# A nanobody against a DUF3253 domain-containing protein

The target is a DUF3253 domain-containing protein: MIDTNDADQNAASSGANAIGTSDPVAVDPVASVILEVLGAAKPGGFVSPEEVARAVAEARRKRNDPPDLWRRYLAAVKQQAIHLARAGEIQVLRKGQPVGDPARVKGVIRYRLPS

The starting nanobody, numbered sequentially along its chain: EVQLVESGGGLVQPGGSLRLSCAASGFSFSDYSMAWFRQAPGKEREFVAESFRSGVTLYGASVVGRFTMSRDDSKNTVYLQMNSLRAEDTAVYYCAAIDRRRYPGRIDYWGQGTLVTVSS

Modelled complex:
């Protein structure tokens, strides 16, 4: 999310970074994939971080990309899932139960939309 | 030719309601995420709401609970129902189309905007 109140954002965009010339506040691209995948899941279904990362990889995949391209996105997926869960937009689950602090959970996790 | 045409803006008193529409043409509407943004005088454009292809809707924190976005794929139209309006909701409201099938997806089309003024 882009906000011009932060002085570090004032650096000129050299083609891509021009101040005031890009979309200021679109939903984060990884967060958007999480929401698309969860919204398409069967009601009551859980989605793994890998499933989301694979969706990101497929949206950008080029002809010669390796089968495990999705691994490059896994950290970003987990980070955005924490943000969404703290905002109440998704749940992070372990052993089928919502976790208290999604940033401190360890082990196998899943995601779903709040019921 | 791609067009996004907003309508429904106007003058309304605080606490009132207003419904914006955005009629879309020239692209495969059901393949796009549709969003509302707004820009108040002297401020940066702000995210208001997005209706994803999956049916999930996300709202900006400043409008959650007061605004409801919906889409009607049969009419290629999105709506923004704005309730409990406040002076700080005064802005030009823009409709946008985003192809979320691409990563990192970007806003491909913008409407020209419709002015909402909330004033006594």
């Amino acid at each position: 999310m882009i906000d011009t109140n932060d002085a570090d954002q004032n650096a000129a965009s050299s083609g891509a970074n021009a101040i005031g010339t890009s979309d200021p506040v679109a939903v984060d691209p990884v967060a958007s994939v999480i929401l698309e995948v969860l919204g398409a899941a069967k009601p009551g279904g859980f989605v793994s971080p890998e499933e989301v990362a694979r969706a990101v990889a497929e949206a950008r995949r080029k002809r010669n990309d390796p089968p495990d391209l999705w691994r490059r996105y896994l950290a970003a997926v987990k980070q955005q899932a924490i943000h969404l869960a703290r905002a109440g937009e998704i749940q992070v689950l372990r052993k089928g139960q919502p976790v208290g602090d999604p940033a401190r959970v360890k082990g196998v996790i899943r995601y779903r939309l709040p019921s | 030719e791609v067009q996004l045409v907003e309508s429904g803006g106007g003058l309304v008193q605080p606490g009132g309601s207003l419904r914006l529409s955005c009629a879309a043409s020239g692209f495969s509407f059901s393949d796009y995420s549709m969003a509302w943004f707004r820009q108040a005088p002297g401020k940066e454009r702000e995210f208001v709401a997005e209706s994803f292809r999956s049916g999930v809707t996300l709202y900006g924190a400043s409008v959650v609970g007061r605004f409801t976005m919906s889409r009607d794929d049969s009419k290629n139209t999105v709506y923004l129902q704005m309730n409990s309006l406040r002076a700080e909701d005064t802005a030009v409201y823009y409709c946008a189309a985003i192809d979320r099938r691409r990563y990192p997806g970007r806003i491909d089309y913008w409407g020209q905007g419709t002015l909402v003024t909330v004033s006594s």

Nothing here is measured: every structure and every effect is a prediction.

## The CDR2 and CDR3 contact surfaces

The first trial puts serine in place of the binder's Phe52 and leucine in place of Pro104, and predicted affinity falls sharply. Phe52, in CDR2, lies against target Ser32, Leu35 and Glu36 along a helix, while Pro104, in CDR3, meets target Pro29. The variant has no reliable placement. Losing either the aromatic surface or the proline's stiffness could be responsible.

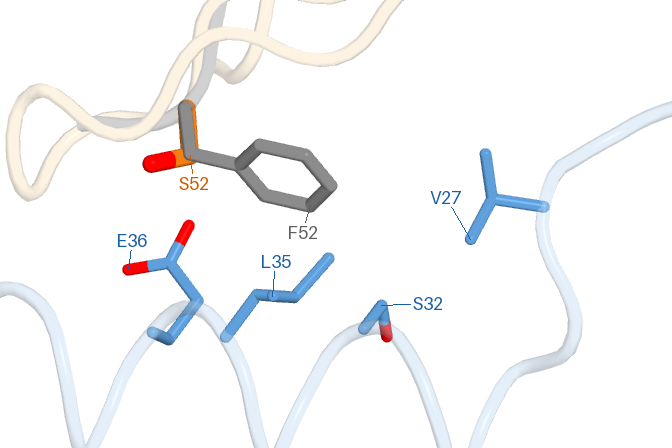
Serine (orange) in place of Phe52 (gray), overlaid on the earlier pose, with target Val27, Ser32, Leu35 and Glu36 in blue. Throughout, dashed lines are the polar contacts of just the one model drawn; the text goes by what most predictions agree on, which may be fewer bonds.

Proline in place of Gly105 with threonine in place of Ile107, both in CDR3, is inferior by the score. Gly105 has no steady partner, whereas the proline reaches target Val25 and Pro29. Ile107 rests on target Asp23, but threonine only grazes target Pro24 and Val25. The binder also shifts, and this trial alone cannot separate the two substitutions.

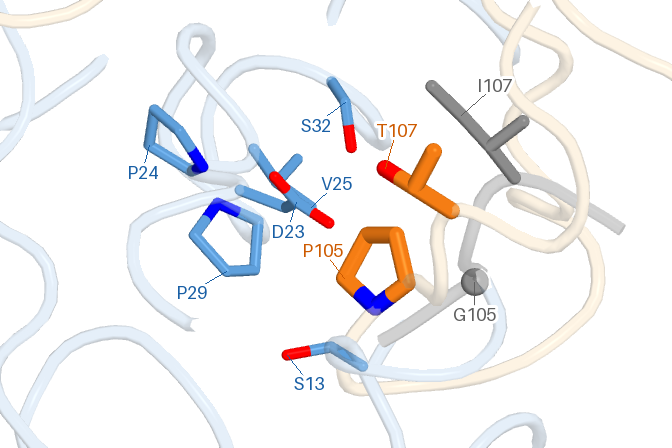
Proline in place of Gly105 and threonine in place of Ile107, with target Asp23, Pro24, Val25 and Pro29.

Leucine in place of the binder's Val56, together with histidine in place of Tyr103, is expected to hurt badly. The CDR2 valine sits against target Leu35 and Leu113, and the CDR3 tyrosine spreads across target Pro29, Val30, Val33, Val56, Ala59 and Arg60. No dependable complex emerges. Leucine may crowd its site, or histidine may cover the largely nonpolar patch poorly.

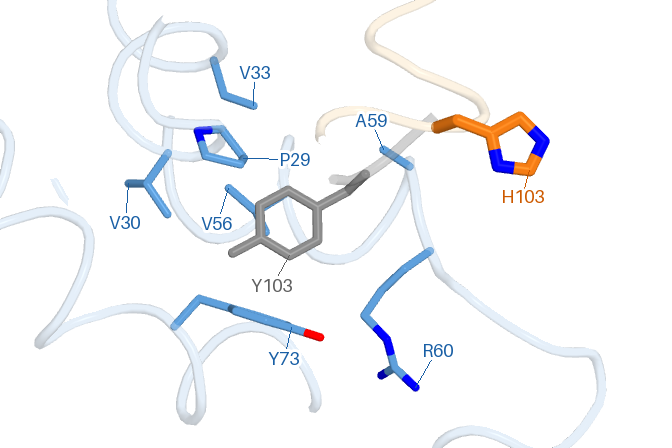
Histidine in place of Tyr103, overlaid on the earlier pose near target Pro29, Val33, Ala59 and Arg60.

## The far end of CDR3

With alanine in place of Asp108, predicted affinity falls. Neither side chain holds a steady target contact, so the effect is probably indirect. The binder moves: its Phe47 and Phe52 gain target Ala26 and Val27 respectively, while Tyr103 leaves target Pro29, Val56 and Ala59.

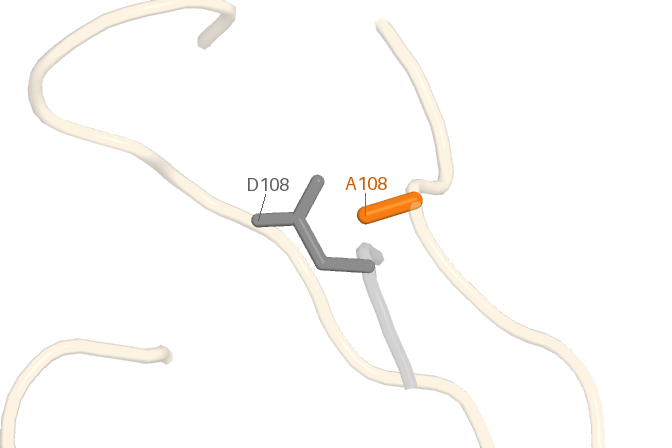
Alanine in place of Asp108, with no target residue near enough to draw.

Arginine in place of Ile107 is far inferior by the score. Because the isoleucine lies against target Asp23, a salt bridge looks plausible, yet the variant cannot be placed with confidence. A nearby opposite charge is apparently not enough.

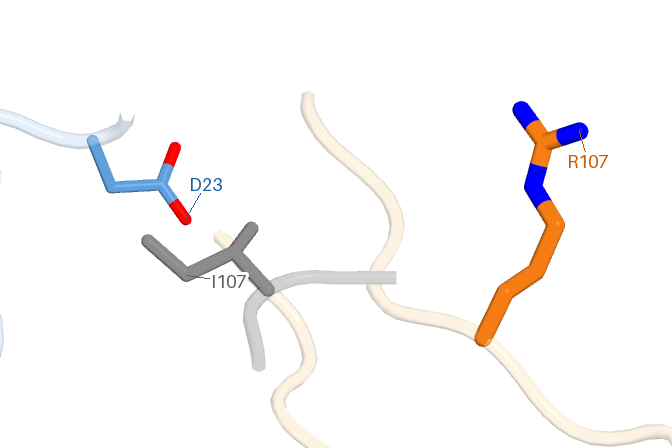
Arginine in place of Ile107, overlaid on the earlier pose beside target Asp23.

Tyrosine in place of Ile107 also lowers predicted affinity steeply, leaving no trustworthy pose. Since both a long cation and a large ring fare badly beside target Asp23, the position may need a compact, nonpolar side chain.

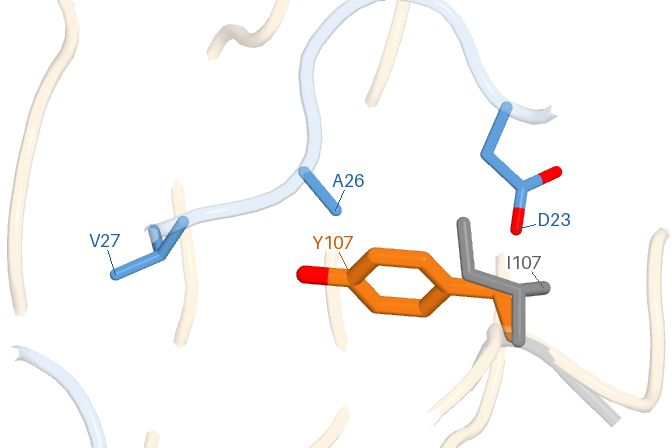
Tyrosine in place of Ile107, overlaid on the earlier pose with target Asp23, Ala26 and Val27.

Proline in place of Gly105, on its own, is expected to help, and this variant replaces the start as the working design. The ring lies on target Val25 and Pro29, which glycine does not steadily engage, and probably stiffens the loop too. As the pose adjusts, binder Phe47 gains target Ala26, Phe52 gains target Val27, and Ser54 hydrogen-bonds to the backbone of target Leu35. In exchange, Arg45 leaves target Pro24, and Tyr103 leaves target Val56 and Ala59. The earlier pairing differs only by Thr107, which marks threonine as the liability there.

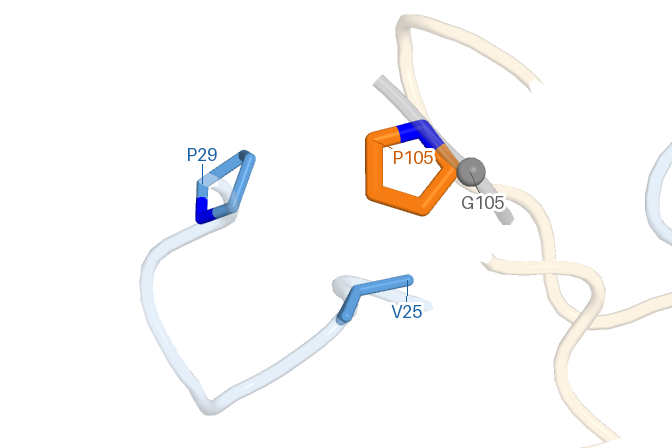
Proline in place of Gly105 beside target Val25 and Pro29, with the old binder overlaid on the new pose.

## CDR2 and its neighbouring loops

Aspartate in place of Phe52 with leucine in place of Asp108 sends predicted affinity far down. Phe52 now covers target Val27, Ser32, Leu35 and Glu36, whereas Asp108 merely brushes target Ala12. The variant finds no convincing pose. A carboxylate near target Leu35 and Glu36 would trade nonpolar packing for likely repulsion, although the new leucine may contribute.

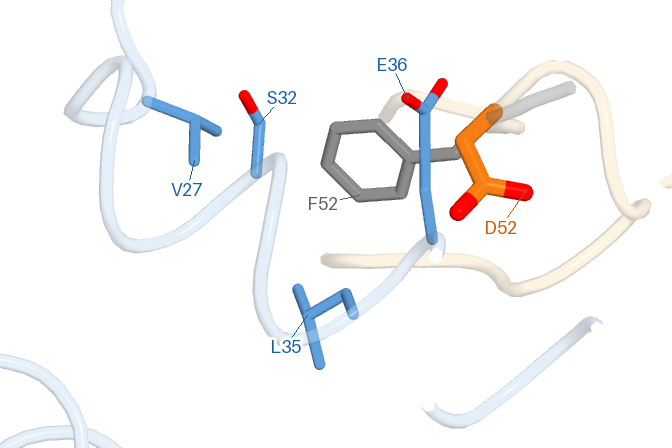
Aspartate in place of Phe52, overlaid on the earlier pose with target Val27, Ser32, Leu35 and Glu36.

Isoleucine in place of Phe29, in CDR1, is much inferior by the score. Neither residue steadily touches the target, but the pose changes: binder Arg53 loses its packing against target Glu36, and Ser54 its hydrogen bond to target Leu35. Phenylalanine here commonly tucks into the nanobody's own core, so it may support the neighbouring CDR2.

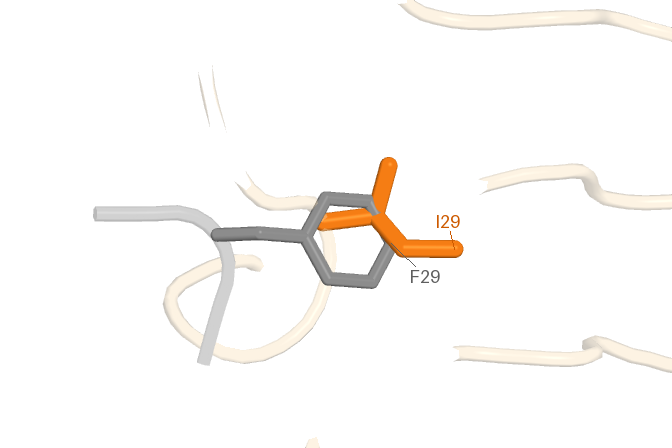
Isoleucine in place of Phe29, with no target residue close enough to show.

Glutamate in place of the binder's Val56 is expected to hurt greatly. Valine fits against target Leu35 and Leu113, and with glutamate no reliable complex is modelled. The likely cost is stripping water from a charge that the leucines cannot compensate.

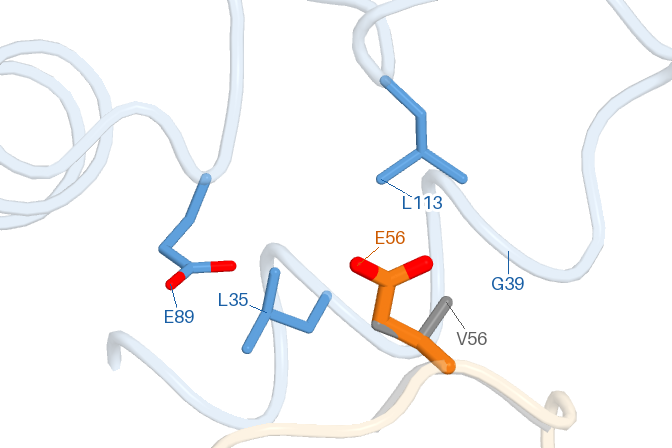
Glutamate in place of binder Val56, overlaid on the earlier pose near target Leu35, Glu89 and Leu113.

Glycine in place of Ser54 with alanine in place of Asp108 raises predicted affinity, and both join Pro105 in the working design. Ser54 hydrogen-bonds to target Leu35 and lies against target Glu36 and Gly39; glycine only skims target Glu36, Gly39 and Ala40. Position 108 exchanges a glancing contact with target Ala12 for one with Ala18. The binder shifts, and target Glu36 loses its packing with Phe52 and a backbone hydrogen bond with Arg53.

These contacts do not explain the gain. Glycine may let the CDR2 turn relax, but it is not tested alone, and Ala108, unfavorable in the starting design, may behave differently alongside Pro105.

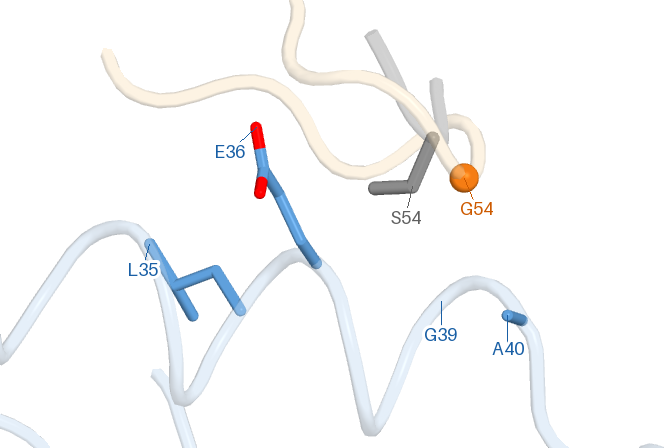
Glycine in place of Ser54, with target Leu35, Glu36, Gly39 and Ala40.

## The CDR3 arginines and the CDR2 flank

Lysine in place of Arg102 leaves predicted affinity about level, and the working design keeps arginine. Arg102 has no steady partner, and lysine just reaches target Ala59 in a shifted pose. This fits a peripheral site where either positive side chain serves.

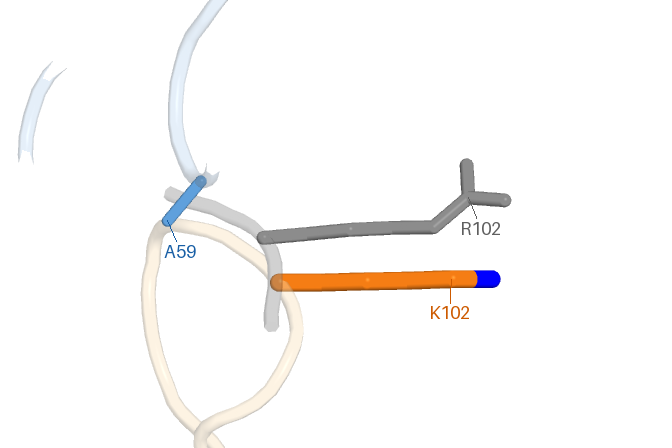
Lysine in place of Arg102, near target Ala59.

With isoleucine in place of Arg100, predicted affinity drops heavily. The arginine lies against target Ser32 and hydrogen-bonds both to it and to the backbone of target Val27. Isoleucine's side chain can make neither bond, which probably explains why no dependable pose remains.

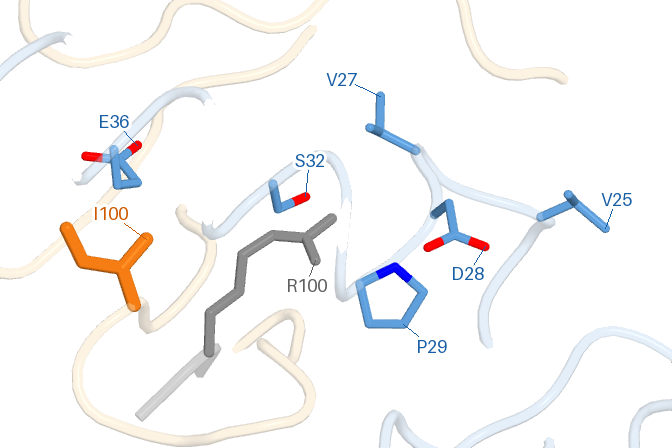
Isoleucine in place of Arg100, with target Val27, Asp28, Pro29 and Ser32.

Isoleucine in place of Gly54 plus valine in place of Arg101 is far inferior by the score. Both original residues touch lightly, glycine around target Gly39 and arginine at target Ala59, yet the variant's placement is uncertain. Branched side chains might crowd the target helix or strain either loop, and the blame cannot be divided.

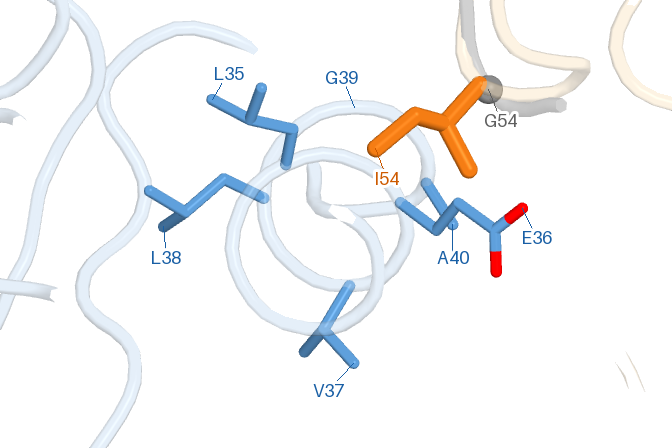
Isoleucine in place of Gly54, overlaid on the earlier pose along target Leu35 to Ala40.

Leucine in place of Glu50, at the start of CDR2, is expected to hurt severely. Glutamate only grazes target Val27, and although leucine might seem a natural partner for valine, no credible pose results. So faint a contact does not account for the loss; Glu50 may instead organize neighbouring binder side chains.

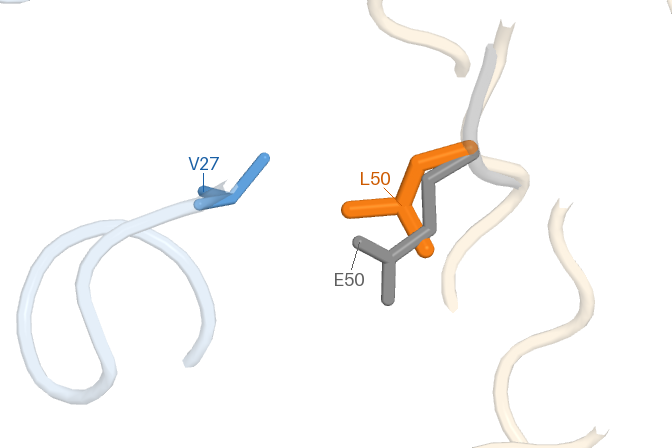
Leucine in place of Glu50, overlaid on the earlier pose beside target Val27.

Leucine in place of Arg101 with phenylalanine in place of Tyr103 brings a large fall in predicted affinity. Position 101 loses its light touch on target Ala59, while phenylalanine keeps tyrosine's contacts with target Pro29 and Arg60. The binder moves, bringing its Phe37 onto target Pro24. The contacts offer little explanation, though the missing charge or hydroxyl could matter to the loop's shape.

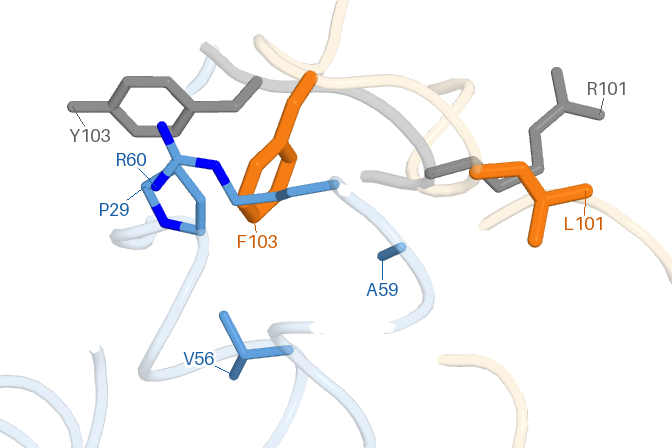
Leucine in place of Arg101 and phenylalanine in place of Tyr103, with target Pro29, Val56, Ala59 and Arg60.

## The whole interface

The best design overall, far superior to the start by the score, carries Gly54, Pro105 and Ala108: EVQLVESGGGLVQPGGSLRLSCAASGFSFSDYSMAWFRQAPGKEREFVAESFRGGVTLYGASVVGRFTMSRDDSKNTVYLQMNSLRAEDTAVYYCAAIDRRRYPPRIAYWGQGTLVTVSS

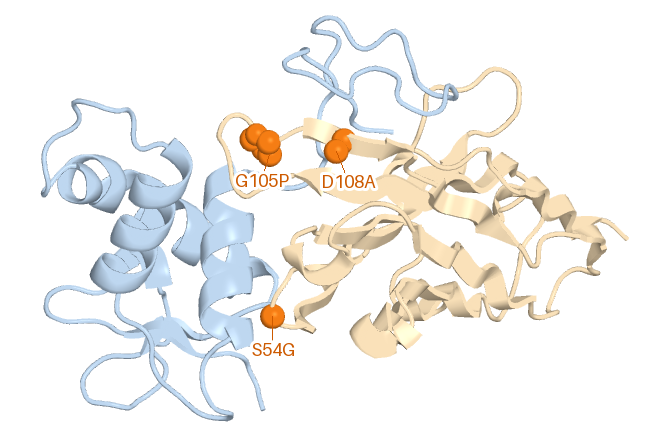
The final complex, with the target pale blue, the binder pale orange and the side chains that differ from the start as orange spheres.

In this confidently modelled complex, the predictions favor nonpolar packing backed by a few polar anchors. CDR2 supplies aromatic Phe52 over target Val27, Ser32 and Leu35, compact Val56 against target Leu35 and Leu113, and Leu58 beside target Val27, Leu35 and Glu89. CDR3 sets rigid Pro105 on target Val25 and Pro29, Ile98 on target Val25, and the Tyr103 ring on target Pro29 and Arg60. Framework Phe47 covers target Ala26.

The anchors are binder arginines. Arg100 hydrogen-bonds to target Val27 and Ser32, Arg53 forms a salt bridge with target Glu36, and Arg45 pairs with target Asp23 while bonding to the backbone of target Asn10. Of these, only Arg100 is tested by substitution.

The predictions also favor Gly54 and Ala108 taken together, and tolerate lysine at binder position 102. They argue against acidic residues on the nonpolar face of CDR2, against removing the hydrogen-bond donors at 100, and against polar or bulky replacements for Ile107. They likewise favor keeping binder Phe29 and Glu50, which appear to matter despite making little or no contact with the target.